The target is a viral head decoration protein, with this sequence: MNGHTPFAGNVDLGTYSPVHLFAGSADIVTDHFPVGANLAQYQVFAVNAAGAAVPHDPTASDGTEKAVGITLYAVTQSAGGNVAGYIGGDFNHEVLVWHSSLDTLAKRKAAFLRTNIAIKSLL

The starting binder is a 66-residue minibinder: SDEDEEERELERYMHEFVRQLLREEGKVTREDAEIIARNLVTAFDLPASEIERIVERMLAIARALQ

Predicted structure:
């Protein structure tokens, strides 16, 4: 039997995110939003008619097609309350959670066009 | 004028996104152009009826660059 145990107990990805989240030197801006759905960490989100954060859906026509921000951490709707979201800064698109239709840098950049968020590639 | 400046900026973004799509995928599909156009009308506060015009312009730009 191998004498190595997977090192799982000392990894805290939620507290010390990989340095590759940010892709530039723009000022980082955050705000809080009521939780309107289950959201992943680094989820691109929009704001629904009730003012609550939901996953961004670029195919919608109810206002949730406009990307607003990126969640700092995962939340569940059943927990209620608010979630922190980035609303300004430069971000590496490869670590964010996107709607499945946004599968290229071009489409991802377009989602935040004329916002205080810039979407970039580290490569 | 301000409207002319906005139209020039919109045209510049259309060229920029077409070049990016060509770089990433080698082609501009109508589906991808529509995704970009939806974001452009949102960003420029344009009515949804402008989506088809922007799609057709992006496809024309792509043809001219090939």
């Amino acid at each position: 039997m191998n004498g190595h145990t997977p090192f799982a107990g000392n990894v805290d990805l939620g507290t010390y995110s990989p340095v590759h989240l940010f892709a530039g030197s723009a000022d980082i801006v955050t705000d809080h939003f009521p939780v309107g759905a289950n959201l992943a960490q680094y989820q691109v989100f929009a704001v629904n008619a009730a003012g609550a954060a939901v996953p961004h859906d670029p195919t919608a026509s109810d206002g949730t097609e406009k990307a607003v921000g990126i969640t700092l951490y995962a939340v569940t709707q059943s927990a209620g309350g608010n979630v922190a979201g980035y609303i300004g800064g430069d971000f590496n698109h490869e670590v964010l959670v996107w709607h499945s239709s946004l599968d290229t840098l071009a489409k991802r950049k377009a989602a935040f066009l004329r916002t205080n968020i810039a979407i970039k590639s580290l490569l | 004028s301000d409207e002319d400046e906005e139209e020039r900026e919109l045209e510049r973004y259309m060229h920029e996104f077409v070049r990016q799509l060509l770089r990433e995928e080698g082609k501009v599909t109508r589906e991808d152009a529509e995704i970009i156009a939806r974001n452009l009308v949102t960003a420029f506060d344009l009515p949804a009826s402008e989506i088809e015009r922007i799609v057709e312009r992006m496809l024309a730009i792509a043809r001219a660059l090939q």

The site centres on the target's helical stretch from Leu105 to Ala111 and the loops nearby. The binder's first helix runs from target Arg114 to Thr104, while its second lies against target Lys107, Ala110 and Lys66. Every structure and binding effect here is computed by a model, not measured. Each step mutates the current lead, the best binder so far, and is compared with it.

Problem: Do arginine in place of Glu6, asparagine in place of Phe17, glutamine in place of Arg19 and valine in place of Ile51 strengthen binding?

Solution: No, predicted binding gets much weaker. Phe17 rests against target Ala106, Lys109, Ala110 and Leu113, a largely nonpolar surface that the small, polar asparagine only grazes. Arg6 also gives up a salt bridge to target Arg114. Positions 19 and 51 make no lasting contact, so the other two are likelier causes.

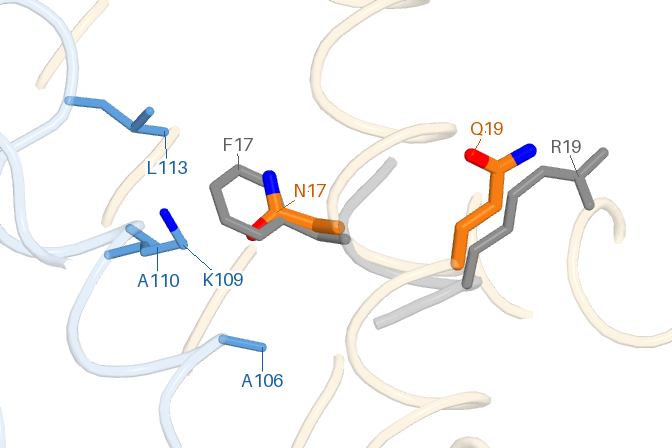
Asn17 and Gln19 near target Ala106, Lys109, Ala110 and Leu113, with old side chains gray, new ones orange and target residues blue. Here and below, any dashes link polar atoms that lie close in one sampled model; the text counts only contacts that most of the models share.

Problem: With glutamate in place of Gln20 and threonine in place of Ile35, would the binder lose grip?

Solution: No, its modelled grip would tighten. Gln20 simply leans on target Ala106, whereas Glu20 forms a salt bridge with target Lys109. Thr35 keeps the contact with target Lys107, and binder Asn39 gains a hydrogen bond to that lysine's backbone. The new charge pair plausibly helps, though it is not tested alone. Both mutations enter the current lead.

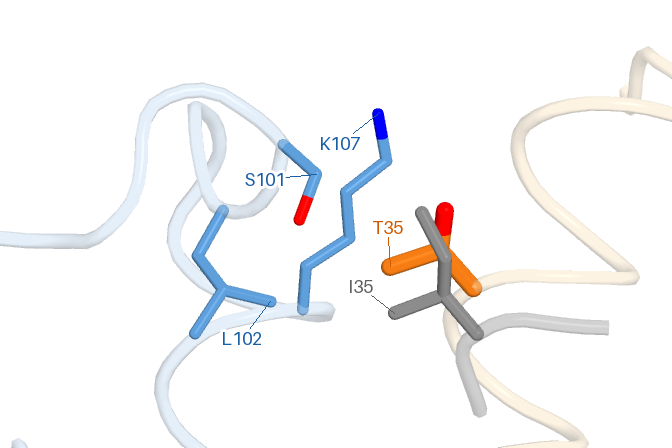
Threonine in place of Ile35, with target Ser101, Leu102 and Lys107.

Problem: Would methionine in place of Glu9, glycine in place of Thr35, valine in place of Leu40 and tyrosine in place of Phe44 make the binder better?

Solution: Probably not; the prediction looks worse. Uncharged Met9 loses the salt bridge to target Arg114, and Gly35, lacking a side chain, hardly reaches target Lys107. Binder Glu24 also drops its hydrogen bonds to target Thr104 and Leu105. Contacts at positions 40 and 44 are unchanged.

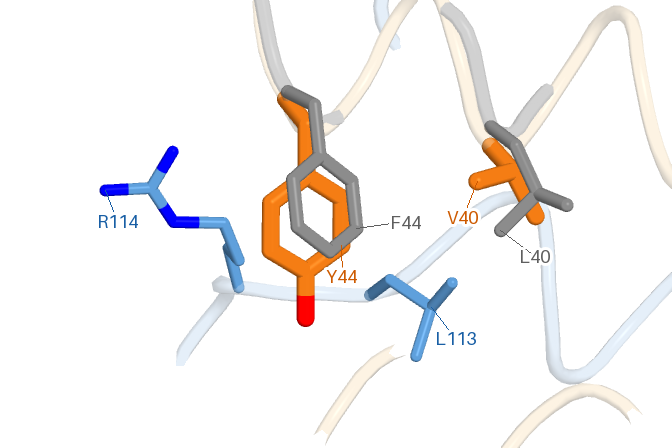
Tyr44 and Val40 beside target Leu113 and Arg114.

Problem: Do leucine in place of Glu9, aspartate in place of Glu20, tyrosine in place of Glu24 and glutamine in place of Asn39 strengthen binding?

Solution: No, computed binding gets far weaker. Glu24 hydrogen-bonds to target Thr104 and the backbone of Leu105 and Ala106, where a helix begins and exposed amides welcome a carboxylate. Tyr24 makes none of these bonds, and Leu9 cannot form the bridge to target Arg114. Asp20 and Gln39 preserve their predecessors' contacts.

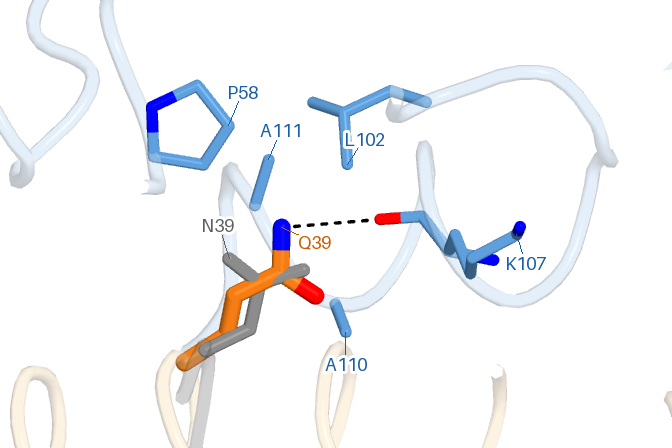
Glutamine in place of Asn39, with target Lys107, Ala110 and Ala111.

Problem: With arginine in place of Glu20 and lysine in place of Leu21, would the binder lose grip?

Solution: Yes, its predicted grip would loosen greatly. The binder adopts a different pose, with Arg20 bonded to the backbone of target Gly24 and Lys21 making no lasting contact. Reversing the charge opposite target Lys109, and adding another where leucine covered target Ala106, probably spoils the original fit.

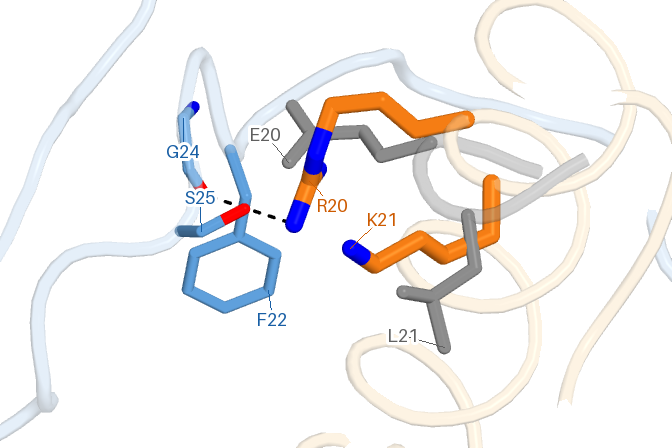
Arg20 and Lys21 with target Phe22, Gly24 and Ser25, the two binders overlaid.

Problem: Would phenylalanine in place of Tyr13, arginine in place of Glu20, tyrosine in place of Arg38 and methionine in place of Phe44 make the binder better?

Solution: Probably not; it looks far worse, and the model cannot place it reliably. The replaced residues touch target Leu113, Lys109, Thr59 and Arg114, respectively. Arg20 is again a suspect, since it would repel the lysine, but there are no dependable new contacts to inspect.

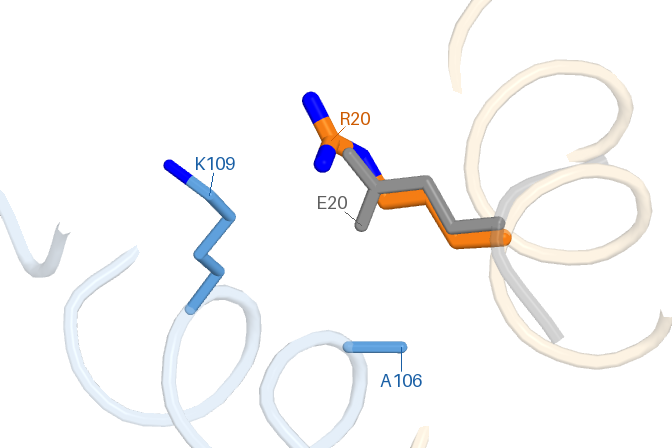
Arginine in place of Glu20, with target Ala106 and Lys109.

Problem: Do aspartate in place of Asn39 and glutamine in place of Ala43 strengthen binding?

Solution: No, predicted binding gets much weaker. Asp39 trades a backbone hydrogen bond with target Lys107 for one with Ala111, while Gln43 adds contact with target Arg114. These changes hardly explain so large a drop. Holding a charge against target Ala110 may be costly.

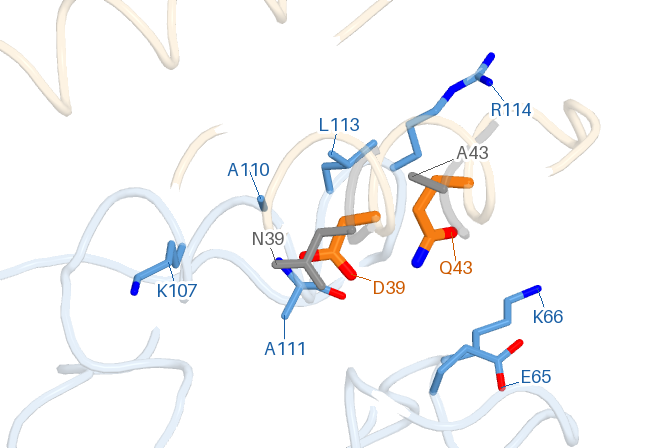
Asp39 and Gln43 with target Lys107, Ala110, Ala111, Leu113 and Arg114.

Problem: With glutamine in place of Glu24, leucine in place of Thr35, aspartate in place of Arg38 and glutamate in place of Asp45, would the binder lose grip?

Solution: Yes, its computed grip would loosen sharply, leaving no trustworthy pose. Glutamine has glutamate's shape without its charge, so may suit the start of the target helix less well. Contacts with target Lys107, Thr59 and Lys66 are at stake too, so blame cannot be assigned.

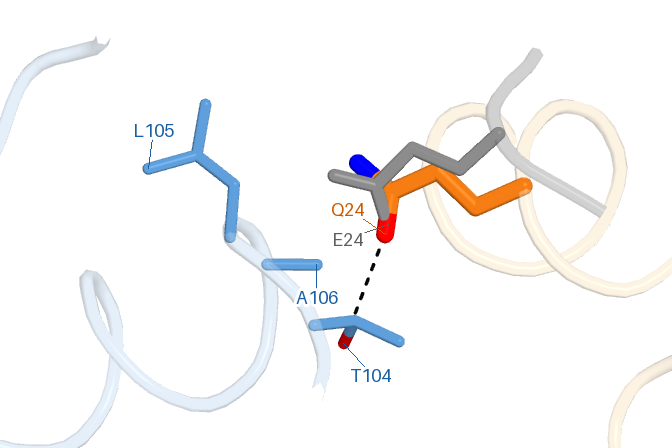
Glutamine in place of Glu24, with target Thr104, Leu105 and Ala106.

Problem: Would proline in place of Glu24, histidine in place of Arg38, valine in place of Thr42 and tyrosine in place of Phe44 make the binder better?

Solution: Probably not; the model makes it look worse. Pro24 loses all of glutamate's contacts and may distort the binder's helix. His38 leaves target Thr59 to touch Glu65 and hydrogen-bond with the Pro58 backbone, apparently too little to compensate. Val42 and Tyr44 keep the old contacts.

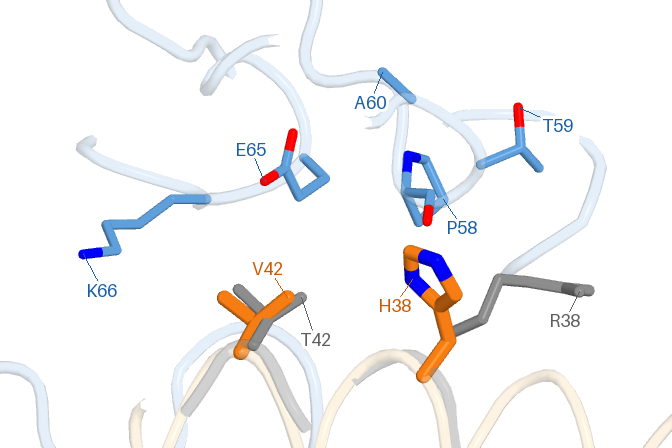
His38 and Val42 beside target Pro58, Thr59, Glu65 and Lys66.

Problem: Do threonine in place of Glu24, asparagine in place of Arg38, glutamate in place of Ala43 and alanine in place of Phe44 strengthen binding?

Solution: No, modelled binding gets far weaker, and the pose is uncertain. Threonine is probably too short to reach the target backbone as Glu24 does, and alanine removes the ring lying on target Arg114. Both ends of the interface may suffer at once.

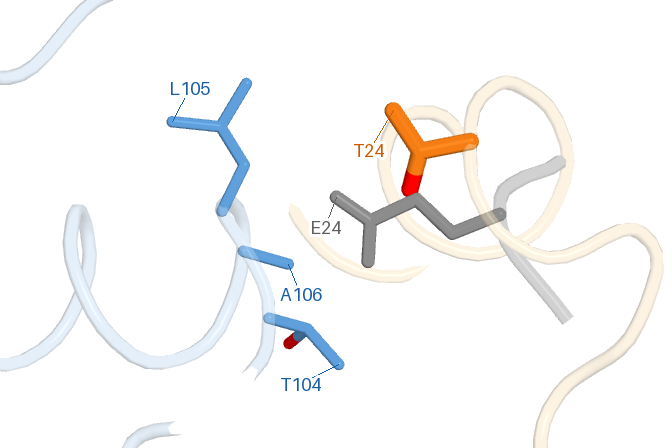
Threonine in place of Glu24, with target Thr104, Leu105 and Ala106.

Problem: With aspartate in place of Glu6, leucine in place of Glu25, arginine in place of Thr42 and glutamate in place of Phe44, would the binder lose grip?

Solution: Yes, its predicted grip would loosen greatly, with no convincing placement. Arg42 would put a positive charge near target Lys66, while the shorter Asp6 and ringless Glu44 alter two partners of target Arg114. Any of these could matter.

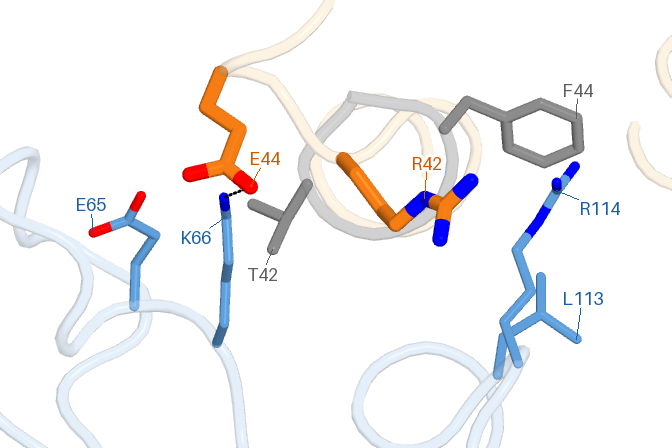
Arg42 and Glu44 with target Glu65, Lys66, Leu113 and Arg114.

Problem: Would leucine in place of Phe17 and tryptophan in place of Leu40 make the binder better?

Solution: Probably not; the prediction looks far worse. Trp40 presses on target Leu113, which leucine only brushed, and Leu17 loses target Ala110 and Leu113. The salt bridges from binder Glu6, Glu9 and Glu20 all vanish. The bulky tryptophan may push the first helix out of position.

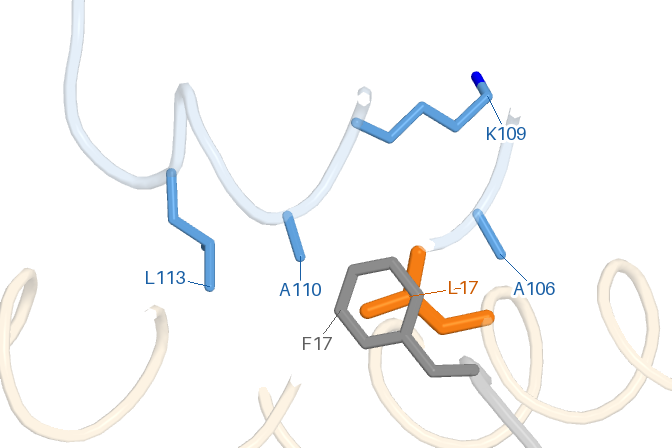
Leucine in place of Phe17, with target Ala106, Lys109, Ala110 and Leu113.

Problem: Do tyrosine in place of Phe17, valine in place of Asn39, glutamate in place of Ala43 and methionine in place of Phe44 strengthen binding?

Solution: No, computed binding gets weaker. Tyr17 misses target Leu113, and Val39 loses the hydrogen bond to target Lys107 without finding new neighbours. Glu43 and Met44 both touch target Leu113, but binder Glu20 loses its salt bridge. Several losses probably add up.

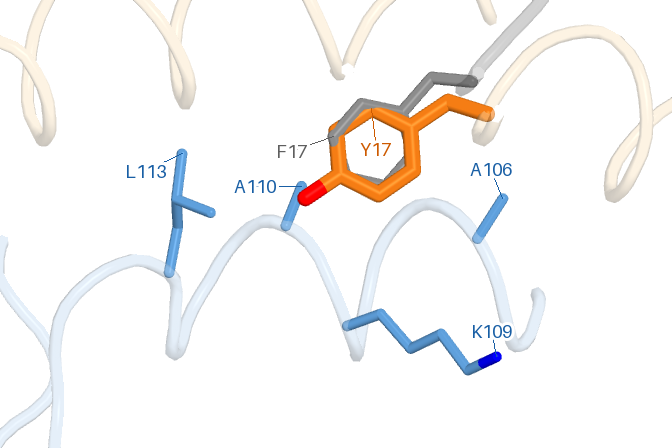
Tyrosine in place of Phe17, with target Ala106, Lys109, Ala110 and Leu113.

Problem: With leucine in place of each of Phe17, Arg38 and Asn39, and lysine in place of Ala48, would the binder lose grip?

Solution: No, its predicted grip would tighten. Leu39 gives up a hydrogen bond but reaches target Pro58 and Leu102 as well as Lys107, Ala110 and Ala111. Leu38 adds target Pro58 to its Thr59 contact. Covering this nonpolar patch plausibly drives the gain, since Leu17 touches less than phenylalanine did and Lys48 only skims the target's loop. All four mutations join the current lead, which also suggests that Trp40 was the trouble when paired with Leu17.

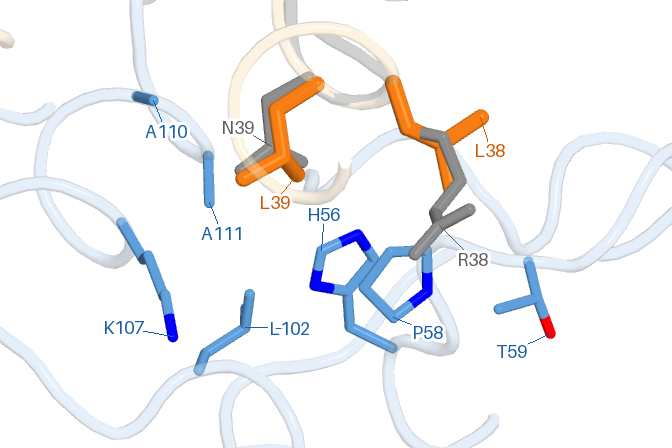
Leu38 and Leu39 with target Pro58, Thr59, Leu102, Lys107, Ala110 and Ala111.

Problem: Would tyrosine in place of both Glu16 and Phe44 make the binder better?

Solution: Probably not; the prediction looks about the same. Tyr16 gains packing and a hydrogen bond with target Lys109, while binder Glu20 slips off target Leu105. Tyr44 lies on target Arg114 as phenylalanine does. An extra contact need not bring a gain, and neither mutation is kept.

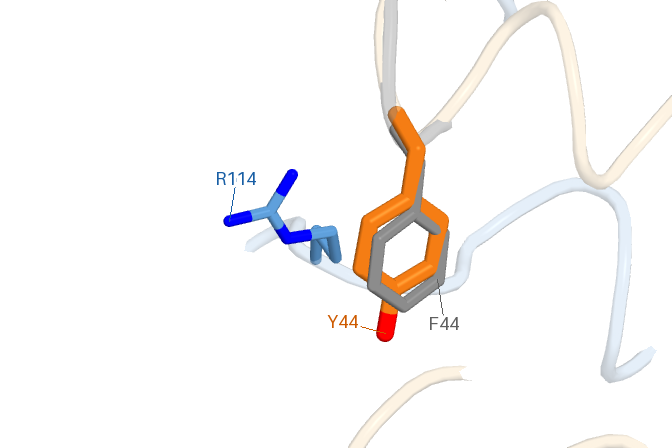
Tyrosine in place of Phe44, with target Arg114.

Problem: Do lysine in place of Glu6 and tyrosine in place of Ile36 strengthen binding?

Solution: No, modelled binding gets weaker. Lys6 still touches target Arg114, but a like charge replaces the salt bridge. Tyr36 keeps isoleucine's contacts with target Ala106 and Lys107, yet binder Leu17 lifts off target Ala106 and Ala110, perhaps displaced by the larger ring.

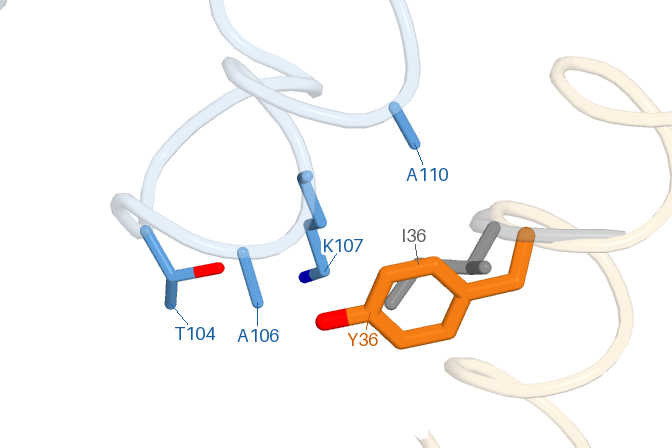
Tyrosine in place of Ile36, with target Ala106, Lys107 and Ala110.

Problem: With threonine in place of Leu21, tyrosine in place of Thr42, and glutamate in place of both Ala43 and Asp45, would the binder lose grip?

Solution: Yes, its computed grip would loosen. Glu43 gains a salt bridge to target Lys66, but Tyr42 leaves that lysine and Glu45 makes no lasting contact. Thr21 and binder Ile36 both withdraw from target Ala106. Lost packing seems to outweigh the new charge pair.

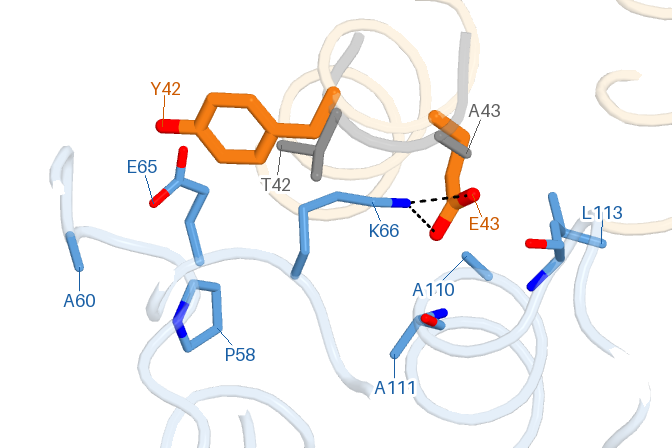
Glu43 and Tyr42 with target Glu65, Lys66 and Leu113.

Problem: Would leucine in place of Glu24 and threonine in place of Asp45 make the binder better?

Solution: Probably not; it looks far worse, with no reliable predicted pose. Asp45 has no lasting target contact in the current lead, so suspicion falls on Leu24, whose side chain cannot accept hydrogen bonds from the backbone of target Leu105 and Ala106.

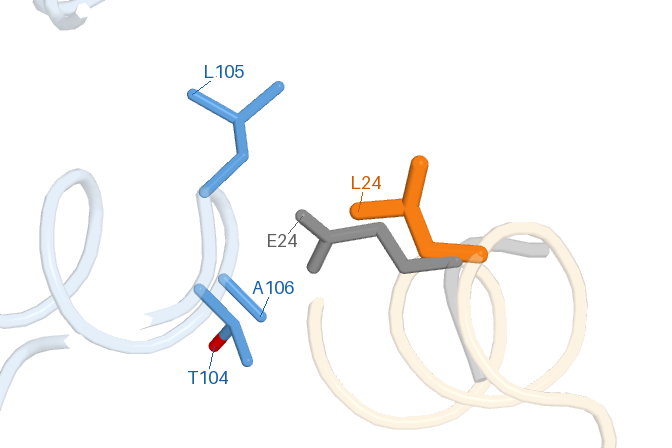
Leucine in place of Glu24, with target Thr104, Leu105 and Ala106, the two binders overlaid.

The best design carries Leu17, Glu20, Thr35, Leu38, Leu39 and Lys48. It is predicted to bind far better than the start, through a confidently modelled interface. Its sequence is: SDEDEEERELERYMHELVRELLREEGKVTREDAETIALLLVTAFDLPKSEIERIVERMLAIARALQ

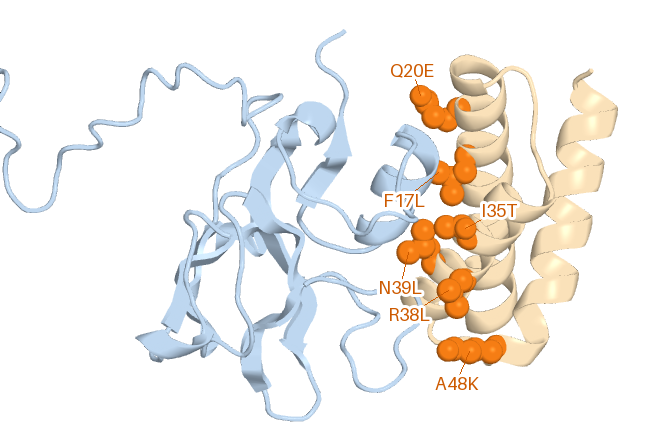
The final complex, target pale blue and binder pale orange, with side chains that differ from the start as orange spheres.

The predictions favor acidic residues along the binder's first helix: Glu6 and Glu9 for target Arg114, Glu20 for target Lys109, and Glu24 for the backbone of target Leu105 and Ala106. Every variant replacing Glu24 fares worse, although always alongside other mutations. Between these anchors, they favor nonpolar side chains at binder positions 17, 21 and 36 over target Ala106 and Ala110, with Tyr13 on target Leu113. On the second helix, they favor leucines at 38 and 39 against the patch around target Pro58, a small residue at 43 and an aromatic ring at 44 on target Arg114. They disfavor positive charge at binder positions 6 and 20, small polar or charged groups over the target's alanines, and bulky rings at binder positions 36 and 40.